# Designing a nanobody against an HTH iclR-type domain-containing protein

The target is an HTH iclR-type domain-containing protein from Alphaproteobacteria.

Target sequence: MRDILRSVLLSTARSGRTLTYAELAKQLALQPPHTIHRAGLLLEDLMRDQEAKAEPQLASFVVSRARAGLPTPGFFMLMRELGLYDGPDMGTEARELVEDERARCAQWI

Starting nanobody, numbered sequentially along the chain: EVQLVESGGGLVQPGGSLTLSCAASGFTVSIYSMAWYRQAPGKKRELVAGISSKGRTNYMDSVKGRFTISRDNAKNSVYLQMNSLRAEDTAVYYCARLRYDLFSGKLTVDSWGQGTLVTVSS

Modelled complex:
Amino acid sequence: MRDILRSVLLSTARSGRTLTYAELAKQLALQPPHTIHRAGLLLEDLMRDQEAKAEPQLASFVVSRARAGLPTPGFFMLMRELGLYDGPDMGTEARELVEDERARCAQWI
Amino acid sequence: EVQLVESGGGLVQPGGSLTLSCAASGFTVSIYSMAWYRQAPGKKRELVAGISSKGRTNYMDSVKGRFTISRDNAKNSVYLQMNSLRAEDTAVYYCARLRYDLFSGKLTVDSWGQGTLVTVSS
């Protein structure tokens, strides 16, 4: 599952697009029940693994429909825990963090 | 495989102290949030103390000032120093690895230890 998650997000990053959690769960072929919850757990594991390896965060491409193209508050909470960000989960600072991280991913791949 | 092995429980008199240890294997504790939970007979398991990957700690109100959670990354271990123990601290204590559900933002436990019994009795 971890290799599939990386592959999906690398493909997403190369296309310059984003994915919702529902779209991610479908591309991971997660079987009911709780597919969105399980996608969120897999994404957390990836974020911790990437931080440990000093890689840019592919999770920045996974967004919430309700947040105008931003990741969920949970993404920012974990970024703060990992020491990668110390700002709010919305507004100009949050948008800049996400855009910068997506750019780092694009240069890294 | 992820394993958490607790030790250090035992019988102690009120006012006494114990140090609980949690040896982790199958993952690196330094990049996860870790916690101690406890469960008294007939009661729900409750969070006692937590420590984030960057060392920030939190405690339930009834143990603040008496208990200290800490981590030794070189030993891949988490500790709970328990001082000024009271009868109500009697419980099985569990080490736990925490994770976030990034969609909901909820903190959950994904791995539990087997537990170590602490009995506070005169």
């Amino acid at each position: 599952m971890r290799d599939i998650l990386r592959s999906v997000l690398l493909s997403t990053a190369r296309s310059g697009r984003t994915l919702t959690y529902a779209e991610l769960a479908k591309q991971l072929a997660l079987q009911p029940p709780h597919t969105i919850h399980r996608a969120g757990l897999l994404l957390e594991d990836l974020m911790r693994d990437q931080e440990a390896k000093a890689e840019p965060q592919l999770a920045s491409f996974v967004v919430s429909r309700a947040r105008a193209g931003l990741p969920t508050p949970g993404f920012f909470m974990l970024m703060r825990e990992l020491g990668l960000y110390d700002g709010p989960d919305m507004g100009t600072e949050a948008r800049e963090l996400v855009e910068d991280e997506r750019a780092r991913c694009a240069q890294w791949i | 495989e992820v394993q958490l092995v607790e030790s250090g429980g035992g019988l102690v008199q009120p006012g006494g102290s114990l140090t609980l240890s949690c040896a982790a294997s199958g993952f690196t504790v330094s990049i996860y949030s870790m916690a101690w939970y406890r469960q008294a007979p007939g009661k729900k398991r409750e969070l006692v103390a937590g420590i984030s990957s960057k060392g920030r700690t939190n405690y339930m109100d009834s143990v603040k000032g008496r208990f200290t959670i800490s981590r030794d990354n070189a030993k891949n271990s988490v500790y709970l120093q328990m001082n000024s123990l009271r009868a109500e601290d009697t419980a099985v204590y569990y080490c736990a690895r925490l994770r976030y559900d990034l969609f909901s933002g909820k903190l959950t436990v994904d791995s539990w230890g087997q537990g170590t019994l602490v009995t506070v009795s005169s």

All structures and binding effects described here come from computation, and none is an experimental measurement.

## CDR3 and the target's helical face

What does R99F do in the binder's CDR3? Predicted affinity increases greatly. Arg99 forms salt bridges with target Glu44 and Asp45 and a hydrogen bond to the backbone of Leu41. Phe99 gives these up but still rests against Leu41 and Glu44. Nearby, binder Asp101 loses its hydrogen bond to target His37, and binder Leu102 trades contact with target Leu43 and Glu44 for Thr72. Despite its acidic residues, this helical patch seems to prefer a nonpolar ring. The variant becomes the parent sequence, on which further mutations are made.

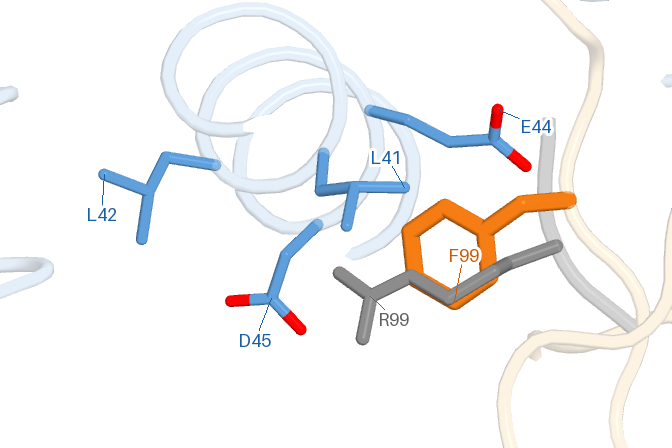
R99F, with the old side chain in gray, the new one in orange, and target Leu41, Leu42, Glu44 and Asp45 in blue. In every panel, a dashed line is a polar contact in that particular model; the text counts only contacts that most of the models share.

How does D101T fare in the same loop? It is computed to be strongly unfavorable, so Asp101 stays. The aspartate only grazes target Gly74, whereas threonine lies against His37. Binder Leu102 also shifts from target Thr72 toward Leu43, Glu44 and Gly74, suggesting that the branched threonine disturbs how the loop sits.

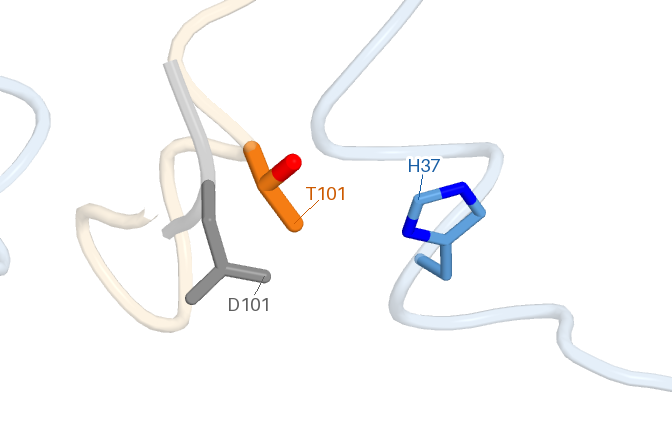
D101T beside target His37.

## CDR1 and CDR2 near target Arg48 and Glu81

What if I31R and Y32L in CDR1 are combined with S53M in CDR2? The variant underperforms badly in silico and is dropped. In the parent sequence, Ile31 and Tyr32 lie against target Arg48, while Tyr32 and Ser53 hydrogen-bond to target Asp45 and Glu81, respectively. The variant cannot be placed reliably on the target. Lost hydroxyls or repulsion from Arg48 could matter, but no single mutation can be blamed.

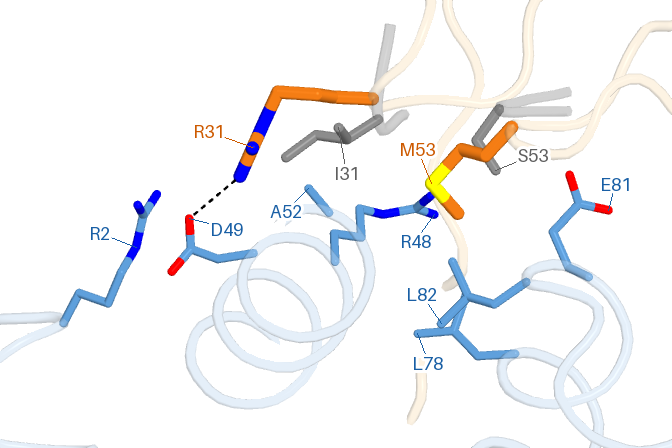
S53M and I31R, with target residues including Arg48, Ala52 and Glu81.

## CDR3 and its surroundings

Can CDR3 take the polar mutation L102N? The change is predicted to be very harmful, and Leu102 is retained. The leucine nestles among target Tyr21, Ile36, Gly40 and Thr72, with its backbone hydrogen-bonded to Thr72 and Gly74. No dependable complex emerges with asparagine, whose amide is probably costly to bury in this largely nonpolar spot.

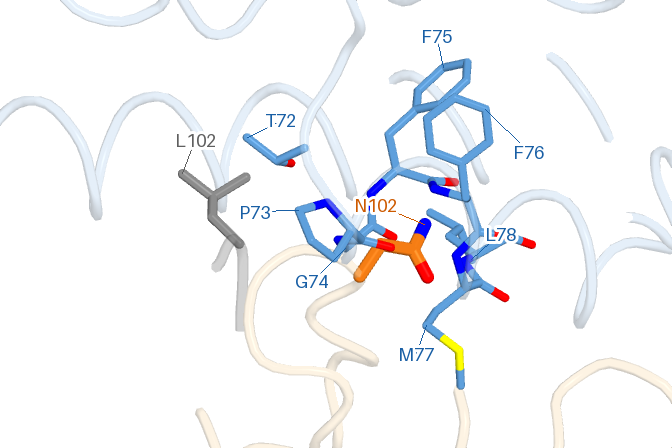
L102N laid onto the parent sequence's pose, beside target residues Thr72 through Leu78.

What happens with F99K? Predicted affinity decreases sharply, so Phe99 remains. Lysine recovers arginine's salt bridges to target Glu44 and Asp45 and its hydrogen bond to Leu41. However, binder Leu102 loses its packing against target Thr72 and its backbone bond to Gly74. Charged groups must shed water to pair, and these bridges may not repay that cost.

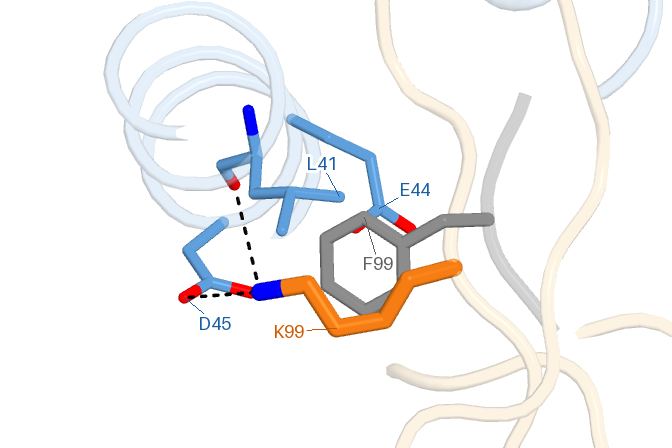
F99K with target Leu41, Glu44 and Asp45.

How do S33T in CDR1 and F99R and G105P in CDR3 behave together? The set is computed to be highly unfavorable and is discarded, with no trustworthy structure to inspect. In the parent sequence, Ser33 hydrogen-bonds to target Glu81, Phe99 covers target Leu41 and Glu44, and Gly105 skims target Pro73, Gly74 and Met77. Restoring arginine probably contributes, given the earlier comparison, but the other effects cannot be separated.

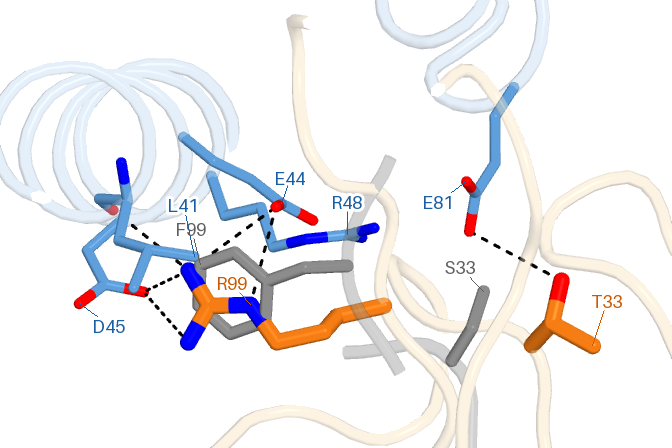
F99R and S33T with target Leu41, Glu44, Asp45, Arg48 and Glu81.

What is the effect of removing a CDR3 hydroxyl through Y100F? This variant underperforms the parent sequence by a wide margin in silico and is set aside. Tyr100 lies against target Met77, Leu78 and Glu81, hydrogen-bonding to Glu81 and, through its backbone, to Glu44. The variant's placement is uncertain, but phenylalanine keeps the ring, which points to the hydroxyl's bond with Glu81 as important.

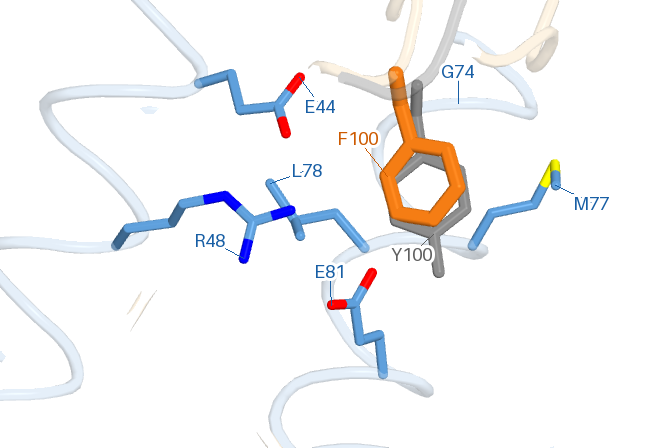
Y100F among target residues including Glu44, Met77, Leu78 and Glu81.

How does L98Y fare near the base of CDR3? It is predicted to be severely harmful, so Leu98 stays. Leucine makes only glancing contact with target Glu44 and Arg48, and the tyrosine variant has no reliable binding geometry. The contacts do not explain this loss.

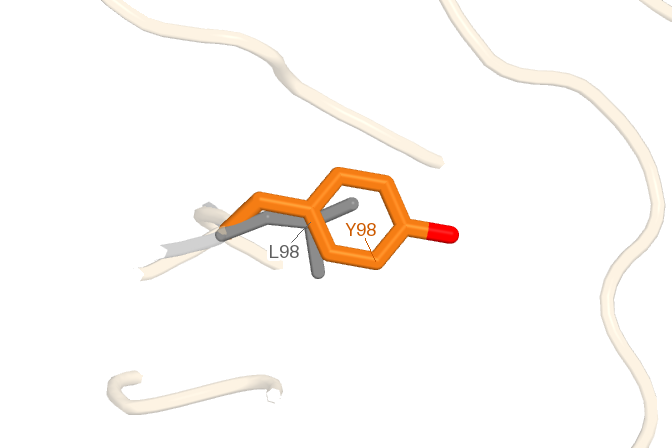
L98Y, with no target residue close enough to be drawn.

What about adding a hydroxyl with F99Y? Predicted affinity decreases steeply, and phenylalanine is kept. Tyr99 still touches target Leu41, but leaves Glu44 to lean on and hydrogen-bond with His37. Together with the arginine and lysine results, this suggests that the position favors a wholly nonpolar side chain, even when a polar one finds a partner.

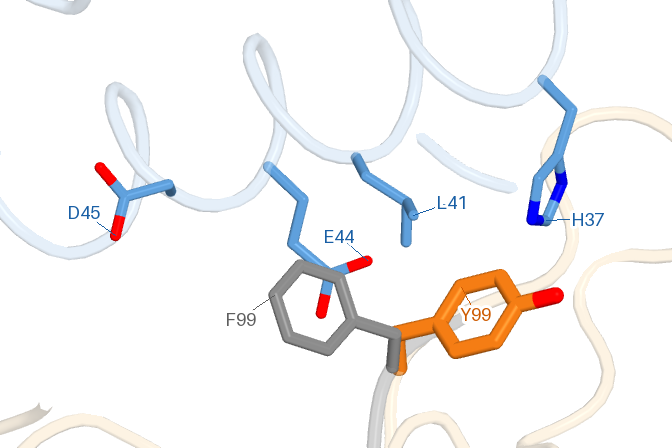
F99Y with target His37, Leu41, Glu44 and Asp45.

## CDR2 beside target Glu81 and Leu82

What does the bulkier side chain of S52F do in CDR2? The variant outperforms in silico and becomes the parent sequence. Ser52 hardly reaches target Glu81, whereas Phe52 settles against it, and binder Asp110 gains contact with target Leu41. Glutamate has a nonpolar stem beneath its charge, and covering it may account for the gain.

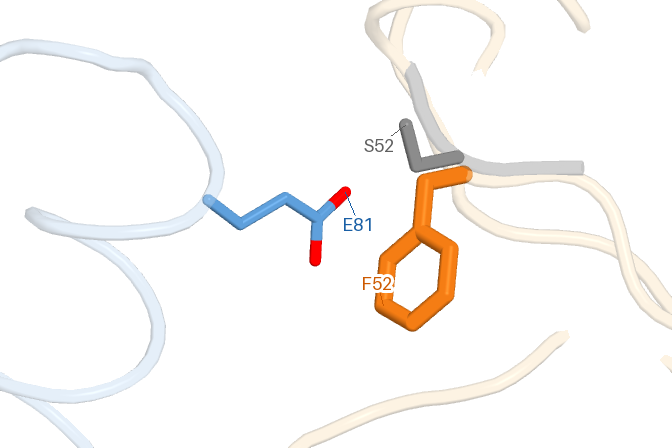
S52F beside target Glu81.

And K54H, in the same loop? It is computed to be very unfavorable and is not kept. Lys54 forms a salt bridge with target Glu51 and lies along Leu82. Histidine is shorter and mostly uncharged at neutral pH, so it probably cannot do both jobs, although the modelled complex is too uncertain to show this.

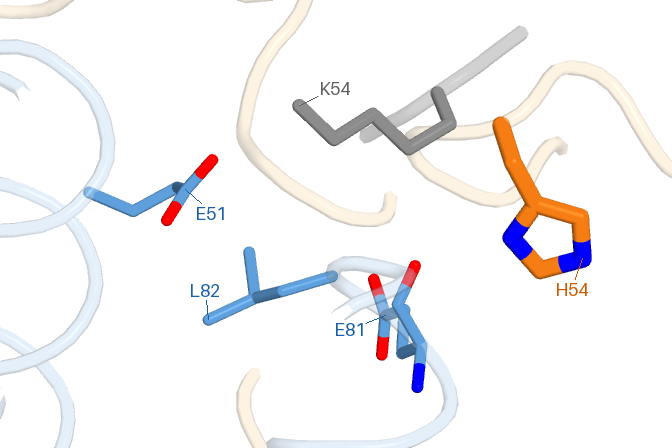
K54H with target Glu51, Glu81 and Leu82.

## CDR3 between the target's helices

What follows when CDR3 takes F99E, L102Y and D110F at once? The combination is predicted to be highly harmful and is dropped. In the parent sequence, Phe99 and Asp110 both touch target Leu41, and Leu102 fits against target Tyr21, Gly40 and Thr72. No convincing arrangement is found for the variant. An acid near target Glu44 and crowding at binder position 102 are both plausible causes, but neither is isolated.

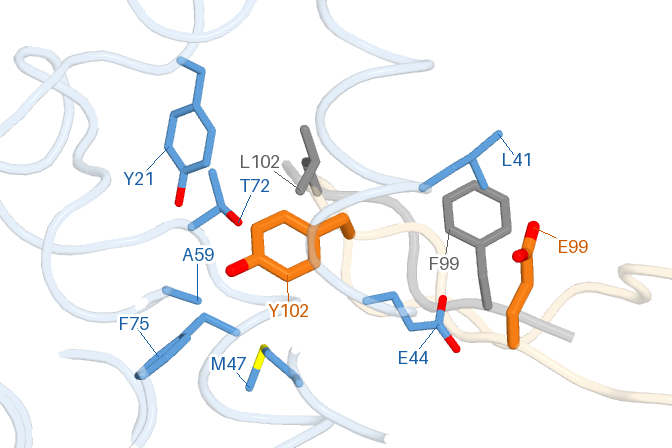
L102Y and F99E, with target residues including Tyr21, Leu41, Glu44 and Thr72.

Does an aliphatic side chain suit position 100, as in Y100I? Predicted affinity decreases greatly, leaving Tyr100 in place. Isoleucine preserves the backbone bond to target Glu44 and contact with Met77 and Leu78, but no longer reaches Gly74 or Glu81. Binder Phe52 and Ser53 also lose interactions with Glu81. As with Y100F, nonpolar contact alone appears insufficient.

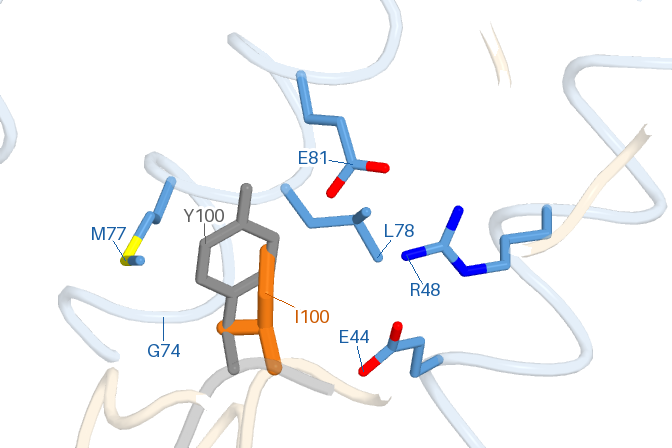
Y100I with target residues including Gly74, Met77, Leu78 and Glu81.

## Around target Asp45 and Thr72

How does CDR1 respond to Y32D? The variant underperforms heavily in silico and is discarded. Tyr32 hydrogen-bonds to target Asp45 and rests against Asp45 and Arg48. Aspartate removes the ring and may be repelled by Asp45, though there is no reliable structure to confirm either explanation.

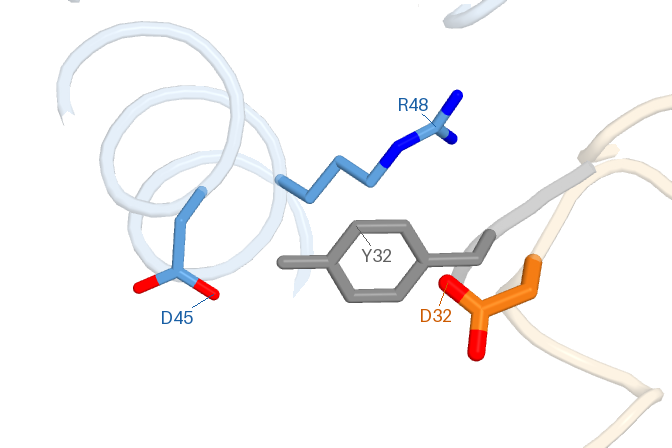
Y32D beside target Asp45 and Arg48.

What comes of changing all three loops with Y32F, F52L and D110R? The combination is computed to be favorable, and all three mutations enter the parent sequence. Phe32 stays against target Arg48 but lets go of Asp45, while Leu52 maintains contact with target Glu81. Arg110 still touches target Leu41 and adds a salt bridge to Asp45. Replacing an acid with a base near Asp45 plausibly helps, but this variant cannot apportion the credit.

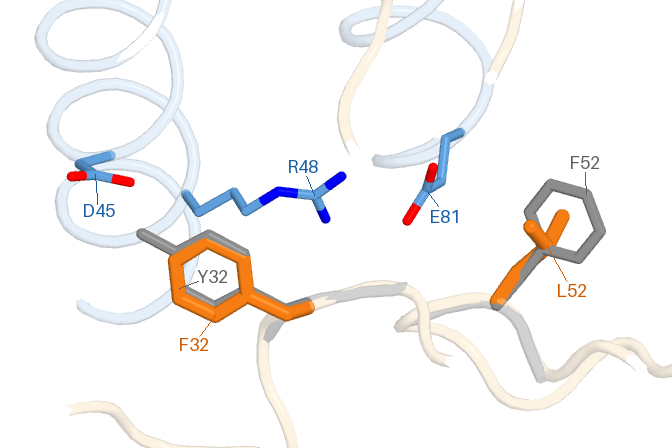
Y32F and F52L with target Asp45, Arg48 and Glu81.

What does F103M change in CDR3? It is predicted to be harmless but brings no clear gain, so Phe103 stays. Phenylalanine touches target Ile36 and Thr72, while methionine keeps only Thr72. Neither the ring nor its contact with Ile36 seems essential.

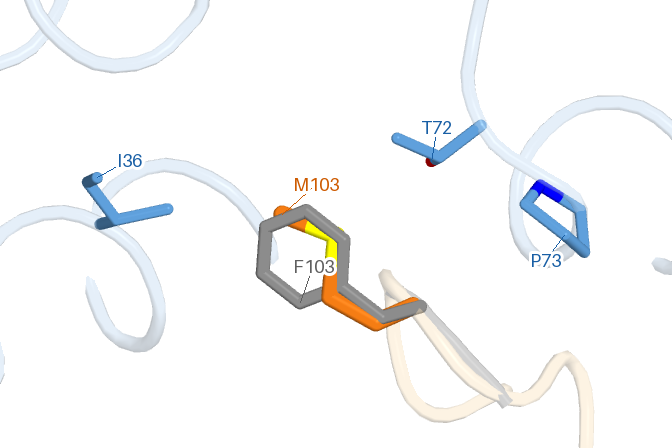
F103M with target Ile36, Thr72 and Pro73.

What happens when R110A shortens a CDR3 side chain? Predicted affinity decreases, and Arg110 is retained. Alanine loses the salt bridge to target Asp45 and only brushes Leu41. Binder Phe32 gains contact with Asp45, while binder Leu102 loses packing against target Thr72. This supports a contribution from the arginine itself, through its charge, its reach or both.

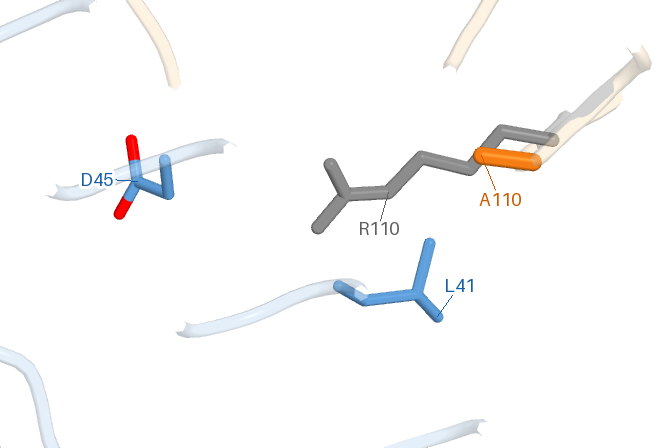
R110A beside target Leu41 and Asp45.

## The whole interface

The best design carries Y32F, S52L, R99F and D110R. It far outperforms the starting nanobody in silico, and its interface is modelled with confidence.

Final sequence: EVQLVESGGGLVQPGGSLTLSCAASGFTVSIFSMAWYRQAPGKKRELVAGILSKGRTNYMDSVKGRFTISRDNAKNSVYLQMNSLRAEDTAVYYCARLFYDLFSGKLTVRSWGQGTLVTVSS

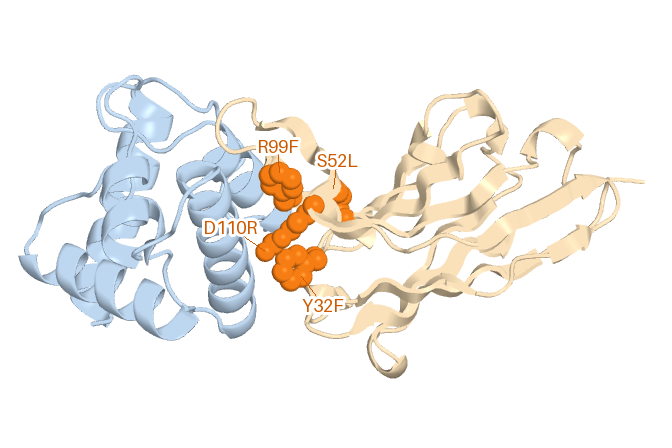
The final complex, with the target in pale blue, the binder in pale orange and side chains that differ from the start as orange spheres.

The predictions favor a binder anchored by CDR3: a nonpolar ring at 99 against target His37 and Leu41, tyrosine at 100 to cover target Met77 and Leu78 while bonding to Glu81, and leucine at 102 beside target Tyr21 and Thr72. Arginine at 110 adds a pairing with target Asp45, while position 103 accepts phenylalanine or methionine.

In the other loops, they favor an aromatic residue at 32 against target Arg48, a sizable nonpolar residue at 52 against target Glu81, and lysine at 54 for target Glu51. Binder Ser33 and Ser53 also hydrogen-bond to Glu81, though neither is tested alone.

The predictions disfavor charge or a hydroxyl at binder position 99, loss of the hydroxyl at 100, and the mutations Y32D, K54H, L98Y, D101T and L102N. On this target a salt bridge is best judged by its site: it accompanies better predicted binding at binder positions 54 and 110, and worse at 99.